# Fitting an antibody to a polar face of ThiS

How does a binder grip a surface that water already serves well? This site on ThiS, a thiamine biosynthesis protein from an Oceanospirillaceae bacterium, mixes glutamines, acidic side chains and exposed backbone with a few hydrophobic residues. Burying a polar group costs it hydrogen bonds to water, so a binder has to offer replacements.

Target sequence: MHIMLNAQPISTPDNVSLEAFLQQQSNLPDQFAIAVNQSFVAQSLYGATPLKNGDEIELLVPMQGG

Starting antibody Fv: VH: EVQLVESGGGLVQPGGSLRLSCAASGFTFSNSDTHWVRQSPGKGLEWVARIDPGAGDTRYADSVKGRFTISADTSKNTAYLQMNSLRAEDTAIYYCSREKPFGPPALEYWGQGTLVTVSS VL: DIQMTQSPILLSASVGDRVTITCRASQDTIKWVAWYQQRTNGSPRLLIYSSKRLQSGVPSRFSGSRSGTDFTLTISSLQPEDEADYYCQQLSSSSGTFGAGTKVEIK

A model of the two together, with the target as the first chain:
Amino acid sequence: MHIMLNAQPISTPDNVSLEAFLQQQSNLPDQFAIAVNQSFVAQSLYGATPLKNGDEIELLVPMQGG
Amino acid sequence: EVQLVESGGGLVQPGGSLRLSCAASGFTFSNSDTHWVRQSPGKGLEWVARIDPGAGDTRYADSVKGRFTISADTSKNTAYLQMNSLRAEDTAIYYCSREKPFGPPALEYWGQGTLVTVSS
Amino acid sequence: DIQMTQSPILLSASVGDRVTITCRASQDTIKWVAWYQQRTNGSPRLLIYSSKRLQSGVPSRFSGSRSGTDFTLTISSLQPEDEADYYCQQLSSSSGTFGAGTKVEIK
């Protein structure tokens, strides 16, 4: 299936959770928060958040000075 | 400075109950998960439970599920572990720990631990 | 269930030696692995997270790496204060499995 990560299409296996998807990404920043289809997902819920084809994932990076 | 202070440990008979507390300071308590991790004398670390104080989500290790309950009071910056139906194998030092609030998970800060002894 | 198989159980080395500790994860989907140090009578201390990232305040002689399901902690030049127990951990939203631990002794 295809998932949008910060508006970039990514091919991923069917039936993966948000947590499994995030662990496969090699370039994640040190700090981030996640929204799926414009709804924030708490870290504790990553494994309980199934992804479906066409889901839009936003990787939100806090503005950090340092 | 970030601090986590466990309390409520002691000696209890098998089948008994104890409530542990984890008082937190120096960070926004509701922004990250609190974990309980235990260590039996002379043994390794064993994850016990976690709570997301913001979302209210909880998870437990199979060895304690149904007997232990993790909770939090955000107004007191305190997490709790209610331990019921205690067994000898629950004897351990119990640590609370704060998970990193963003990004890949890890247990960033740890308290000094509180000893629970379950003995006849 | 996720298992973390840690080796060796005991490692004896001299000051200045390169020390390597390994954990093998039971599933190849696991990449979020942390490493902790615990000195005698002390609490655990985070060293490495996300397999490779050095925690703030941890000396640069500590490093982490991953090859498939094998995760390693390396101490490039062992110091006397590094005598401790070391644990790997897989941490996810639903579990937090630790390896069995490695005792590092200075000979």

All structures and binding effects here come from computation rather than measurement. Antibody residues are labelled heavy or light, and all others belong to the target. Numbering runs sequentially along each chain instead of following an antibody scheme. Each design makes one swap in the parent sequence, meaning the best design so far.

## Light K31→R

Q: What happens when lysine in CDR-L1 becomes arginine, keeping its positive charge?

A: Predicted affinity rises. Light K31 hydrogen-bonds to target Q24 and, through its backbone, to Q23. Arginine keeps both bonds and also rests against Q23, so its broader side chain may cover this helix better. This design becomes the parent sequence.

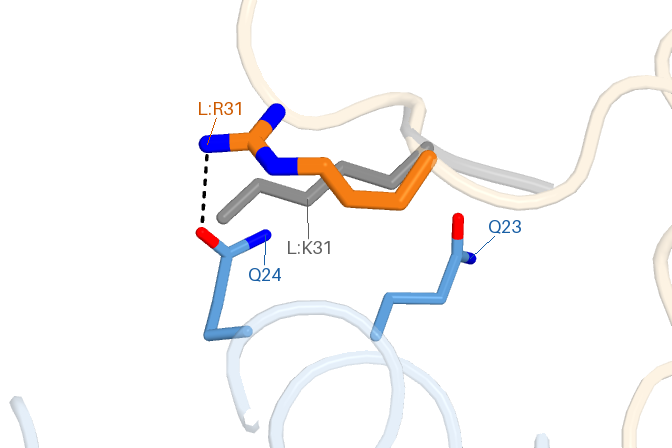
Light K31→R beside target Q23 and Q24, with the old side chain gray, the new one orange and target residues blue. Throughout, dashed lines are the polar contacts of just the one model drawn; the text goes by what most predictions agree on, which may be fewer bonds.

## Light W32→R

Q: How does arginine fare in place of the neighbouring tryptophan?

A: The modelled interface deteriorates sharply. Light W32 lies against target E19, L22, Q23 and Y46, with a backbone hydrogen bond to Q23. With arginine, the complex has no reliable predicted arrangement. A flexible, charged chain probably cannot replace the broad ring, and the tryptophan stays.

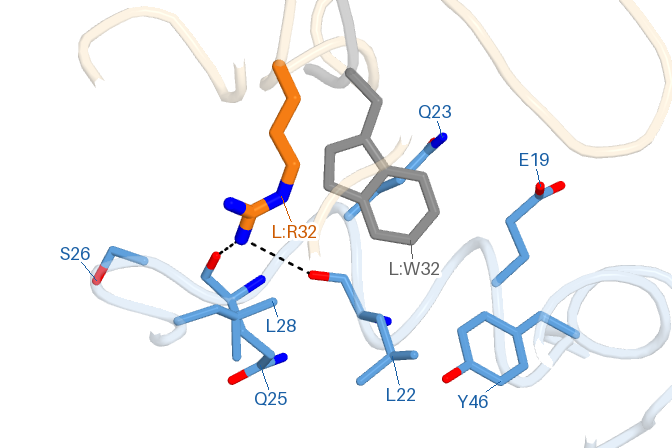
Light W32→R among target residues including E19, L22, Q23 and Y46.

## Heavy P101→F

Q: What does exchanging this CDR-H3 proline for phenylalanine do?

A: The swap is predicted to impair binding and is dropped. Both residues only graze target Q43, so the contacts do not explain the loss. Proline may help set the loop's shape.

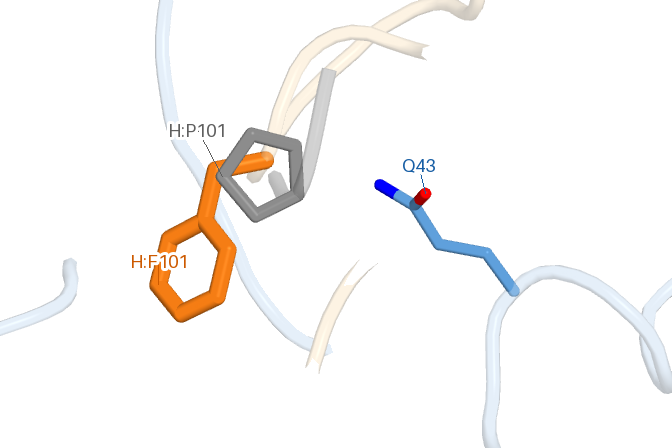
Heavy P101→F near target Q43.

## Heavy F102→G

Q: What follows when a CDR-H3 phenylalanine loses its whole side chain?

A: The modelled interaction gets stronger. The ring of heavy F102 sits against target Q31, F32 and P62, whereas glycine makes a backbone hydrogen bond to Q43. Heavy E99 also gains a bond to Q43, light Y49 gains one to D30, and heavy P104 shifts its packing from F32 to D30. In exchange, heavy G103 loses its backbone bond with F32, and light R53 its packing against D30.

Removing the ring seems to let the loop settle differently, trading nonpolar contact for hydrogen bonds. The glycine is carried forward alongside light R31.

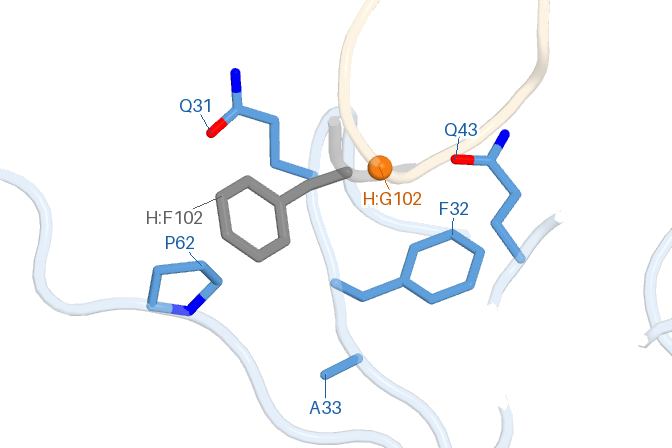
Heavy F102→G with target Q31, F32, Q43 and P62.

## Light R31→Q

Q: How does neutral glutamine compare with arginine in CDR-L1?

A: Predicted affinity falls steeply. Light R31 bonds to target Q23 and Q24, but the glutamine design cannot be placed on the target with confidence. Glutamine can form hydrogen bonds too, which suggests that reach or positive charge also matters. Arginine remains.

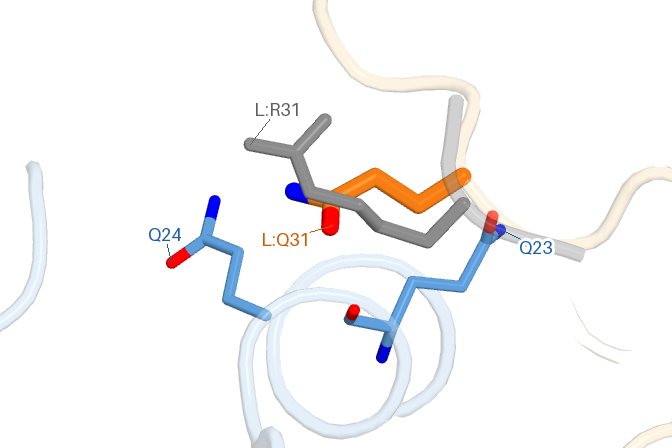
Light R31→Q beside target Q23 and Q24.

## Light R31→K

Q: With CDR-H3 now altered, what does returning to lysine do?

A: Predicted affinity decreases. Lysine preserves the bonds to target Q23 and Q24 but gives up the packing against Q23, and heavy P104 loses its contact with D30. This echoes the earlier comparison: at equal charge, arginine's shape appears to add something. The parent sequence stands.

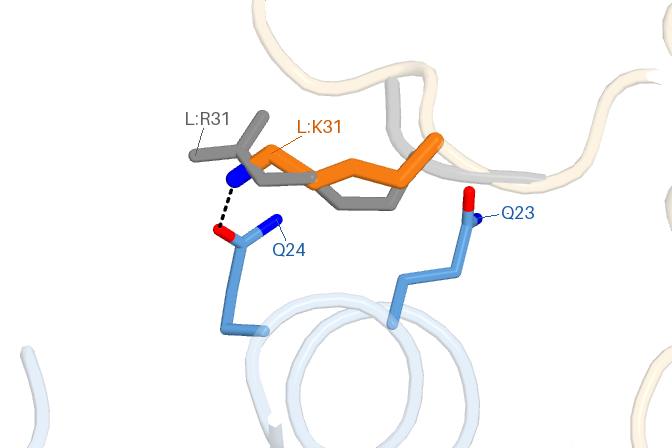
Light R31→K with target Q23 and Q24.

## Heavy G102→L

Q: What if this CDR-H3 position takes leucine, hydrophobic but not aromatic?

A: Predicted affinity is about unchanged. Glycine's backbone bond to target Q43 gives way to leucine packing against Q31, F32, A33 and P62. Heavy G103 and heavy P104 recover their contacts with F32, and light R53 bonds to the P29 backbone. Meanwhile, heavy E99 loses its bond to Q43, and heavy P104 and light Y49 no longer rest against D30.

The two contact patterns seem to balance, so phenylalanine's poorer showing does not mean that every side chain is unwelcome. The parent sequence keeps glycine.

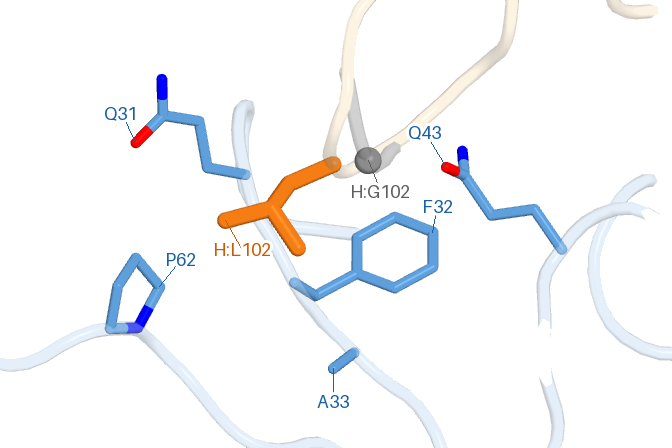
Heavy G102→L with target Q31, F32, A33, Q43 and P62.

## Heavy G103→V

Q: How does the adjacent CDR-H3 glycine respond to becoming valine?

A: The modelled interaction gets much weaker. Heavy G103 bonds through its backbone to target Q43, while the valine design yields no trustworthy complex. A branched side chain may crowd the target or prevent a bend that glycine allows. The swap is discarded.

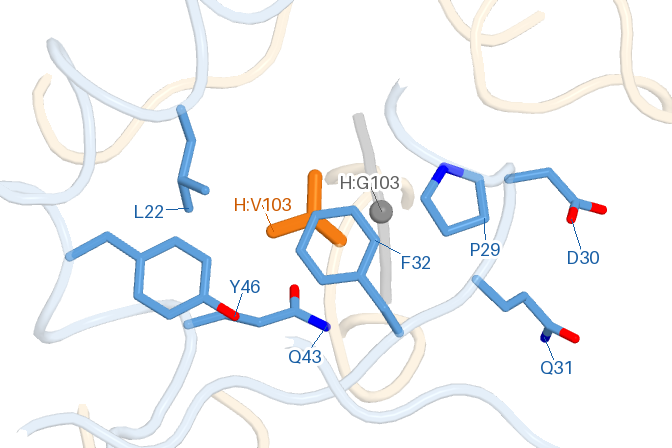
Heavy G103→V among target residues including D30, Q31, F32 and Q43.

## Heavy P105→T

Q: Further along CDR-H3, what comes of replacing proline with threonine?

A: Predicted affinity falls a long way, and proline stays. Heavy P105 only brushes target Q43, yet with threonine the binding arrangement becomes uncertain. Direct contacts cannot account for this, though proline's ring may brace the loop for its neighbours.

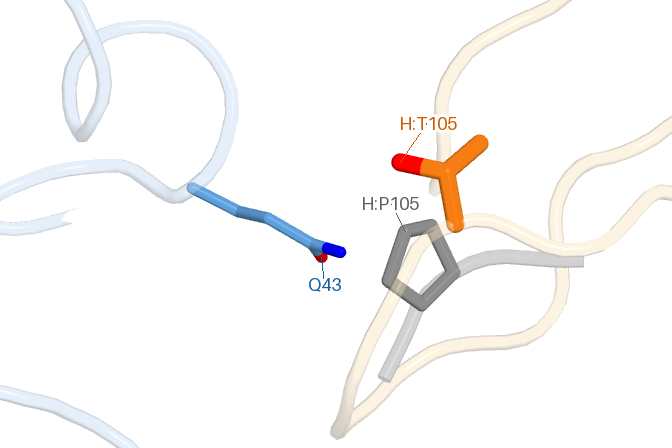
Heavy P105→T laid onto the earlier design's pose, near target Q43.

## Heavy G103→E

Q: What does glutamate, longer than valine and charged, do at this CDR-H3 glycine?

A: It is predicted to impair binding severely. No dependable complex emerges to show whether the backbone bond to target Q43 survives. Two very different side chains fare poorly here, suggesting a need for glycine's small size or flexibility. Glycine is retained.

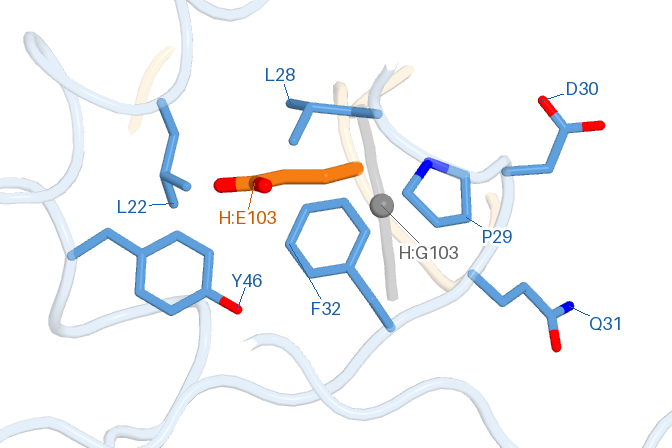
Heavy G103→E laid onto the earlier design's pose, near target P29, D30, Q31 and F32.

## Light S93→G

Q: What is the effect of trimming a CDR-L3 serine to glycine?

A: The modelled interface deteriorates badly. Light S93 bonds to target E19 through both backbone and side chain, touches S44, and bonds to the G47 backbone. The glycine design has no convincing placement, plausibly because it lacks the hydroxyl that links these parts of the target. Serine stays.

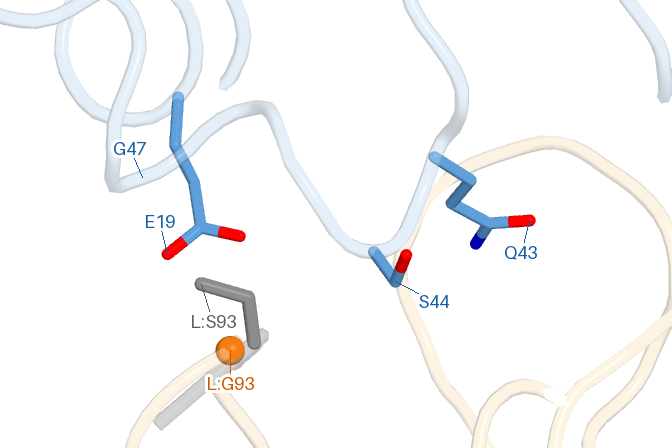
Light S93→G laid onto the earlier design's pose, with target E19, S44 and G47.

## Heavy A55→I

Q: How does the design fare when alanine in CDR-H2 grows into isoleucine?

A: Predicted affinity increases. Heavy A55 scarcely reaches target A42 and S44, whereas isoleucine nestles against L45. Heavy R50 also gains a hydrogen bond to the S44 backbone. Pairing two hydrophobic side chains probably shields both from water. This design becomes the parent sequence.

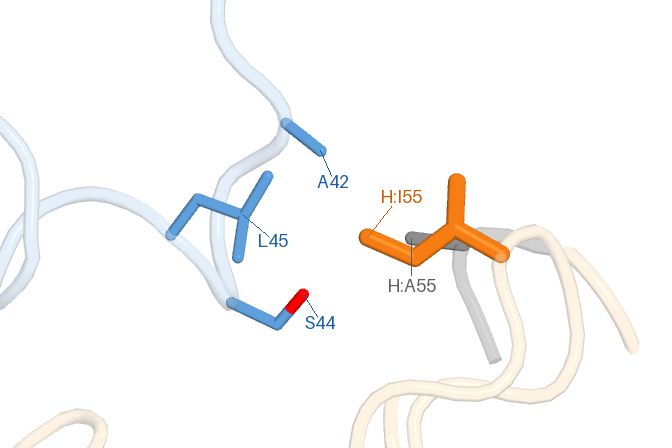
Heavy A55→I with target A42, S44 and L45.

## Light R31→N

Q: Back in CDR-L1, what does the short amide of asparagine do in place of arginine?

A: The modelled interaction becomes far weaker. Arginine's contacts with target Q23 and Q24 give way to an arrangement too uncertain to interpret. Like glutamine, asparagine is shorter and uncharged, and either difference could be responsible. The swap is not kept.

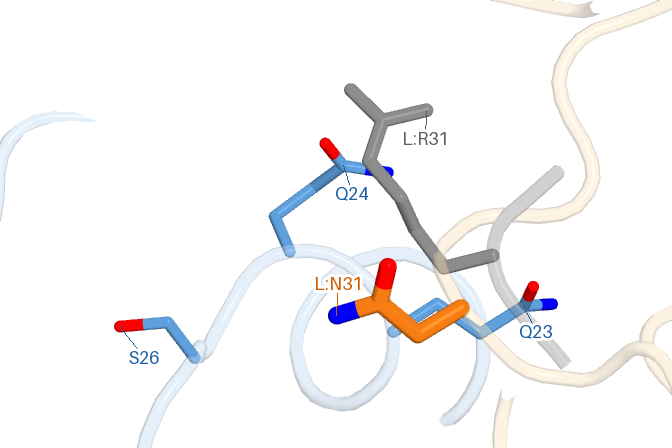
Light R31→N laid onto the earlier design's pose, beside target Q23, Q24 and S26.

## Heavy I55→K

Q: What happens when the new CDR-H2 isoleucine becomes lysine?

A: Predicted affinity decreases sharply. Lysine lies against target A42 instead of L45. Heavy D57 also leaves L45 and gains a bond to S44, while heavy R50 loses its bond to the S44 backbone and heavy D52 its packing against S44. A charged tip seems a poor partner for the target's leucine, and isoleucine remains.

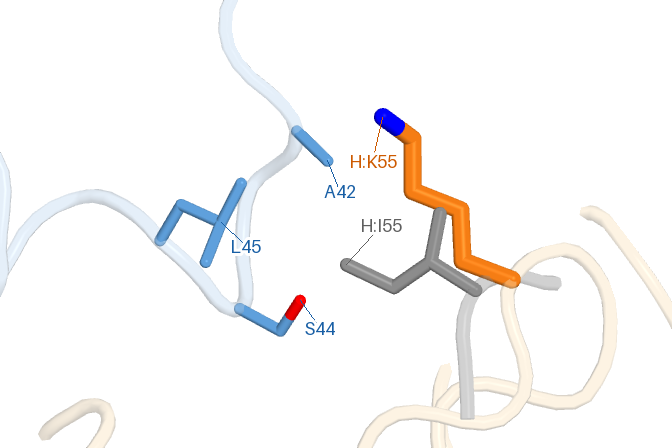
Heavy I55→K with target A42, S44 and L45.

## Light R31→E

Q: What does reversing the charge at this CDR-L1 position do?

A: The swap is predicted to impair binding greatly and is set aside. Where arginine engages target Q23 and Q24, glutamate gives no reliable complex. Repulsion from this acidic target may contribute, but the neutral amides also fare badly, so losing a long, positive side chain is the more consistent explanation.

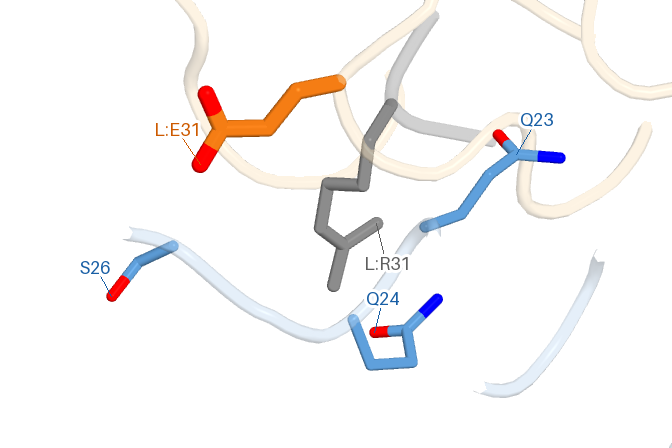
Light R31→E laid onto the earlier design's pose, beside target Q23, Q24 and S26.

## Heavy D52→Y

Q: How does tyrosine compare with aspartate in CDR-H2?

A: The modelled interface deteriorates substantially. Heavy D52 touches target S44 and hydrogen-bonds to it, whereas tyrosine spreads across A42, Q43 and S44 without that bond. Heavy D33 gains a bond to Q43, and heavy D57 moves from L45 to S44. However, heavy R50 loses its bond to the S44 backbone, and heavy G102 loses a backbone bond with F32.

The bulky ring appears to disturb a closely fitted polar network, and aspartate is kept.

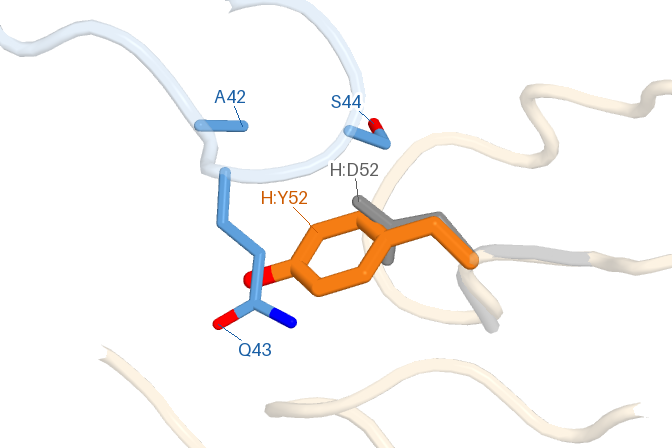
Heavy D52→Y with target A42, Q43 and S44.

## Light S92→Y

Q: And what does tyrosine do in place of a CDR-L3 serine?

A: Predicted affinity falls heavily. Light S92 makes only glancing contact with target E19, while tyrosine presses against E19 and Q23. The added contacts do not explain the loss, although covering polar groups without bonding to them could be costly. The parent sequence is unchanged.

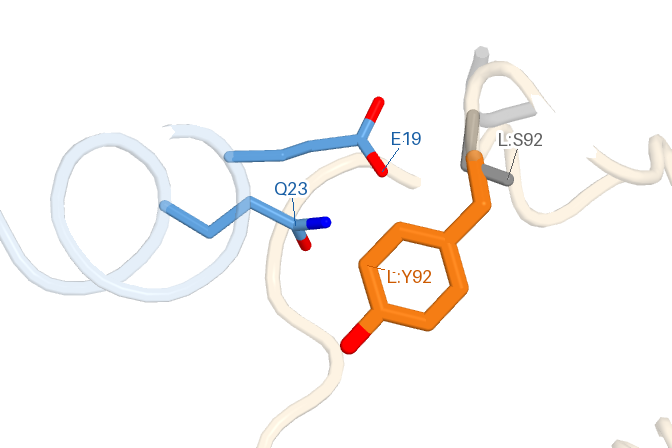
Light S92→Y beside target E19 and Q23.

## Light S93→N

Q: What if the neighbouring CDR-L3 serine becomes asparagine?

A: Predicted affinity holds roughly steady. Asparagine preserves serine's bonds to target E19 and G47 and its contact with S44. It adds packing against E19 and G47, plus bonds to the backbone of Q43 and Y46. These gains may only repay the cost of burying a larger polar group, and serine stays.

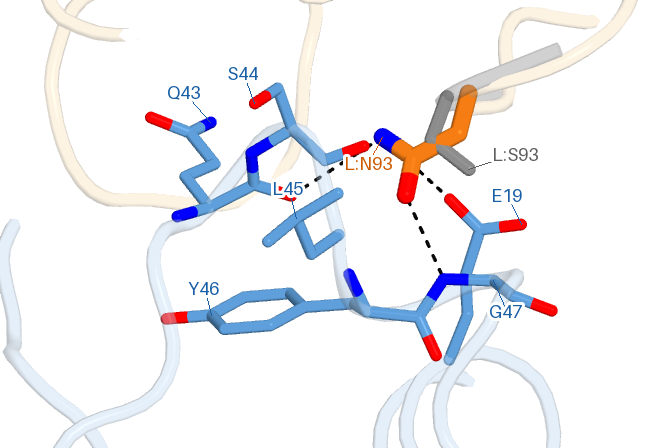
Light S93→N with target E19, Q43, S44, Y46 and G47.

## Light K31→R, heavy F102→G and heavy A55→I together

The best design carries these three swaps. Its interface is modelled with confidence, and its predicted affinity is far above that of the start.

Final sequence: VH: EVQLVESGGGLVQPGGSLRLSCAASGFTFSNSDTHWVRQSPGKGLEWVARIDPGIGDTRYADSVKGRFTISADTSKNTAYLQMNSLRAEDTAIYYCSREKPGGPPALEYWGQGTLVTVSS VL: DIQMTQSPILLSASVGDRVTITCRASQDTIRWVAWYQQRTNGSPRLLIYSSKRLQSGVPSRFSGSRSGTDFTLTISSLQPEDEADYYCQQLSSSSGTFGAGTKVEIK

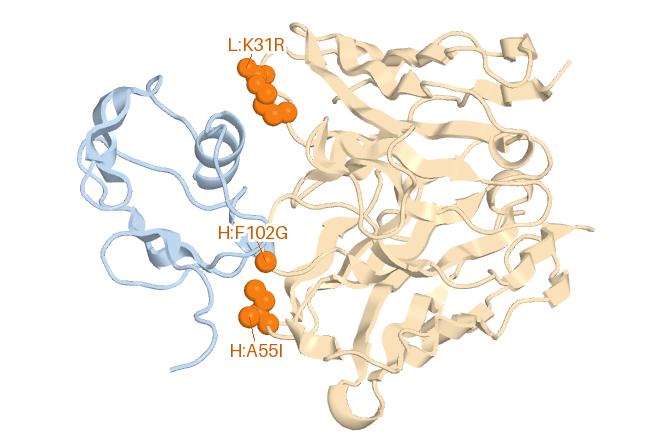
The whole final complex, with the target pale blue, the binder pale orange and side chains that differ from the start as orange spheres.

## What this target wants from a binder

Along the target helix bearing E19, Q23 and Q24, the predictions favor tryptophan at light 32 and a long, positive side chain at light 31, with arginine ahead of lysine. They favor a compact hydrogen-bonding residue, serine or asparagine, at light 93 to link E19 and G47. Light Y49 and light R53 engage target D30, the latter through a salt bridge, though neither is varied here.

Around target S44 and L45, the models prefer aspartate at heavy 52 and hydrophobic isoleucine at heavy 55. Near F32 and Q43, they prefer glycine at heavy 103, glycine or leucine at heavy 102, and prolines at heavy 101 and heavy 105.

The predictions argue against shorter neutral or acidic residues at light 31, arginine at light 32, glycine at light 93, lysine at heavy 55, and tyrosine at heavy 52 or light 92. Extra contact alone is a poor guide on this surface: the favored design puts hydrophobic bulk against the target's L45 while keeping polar groups paired.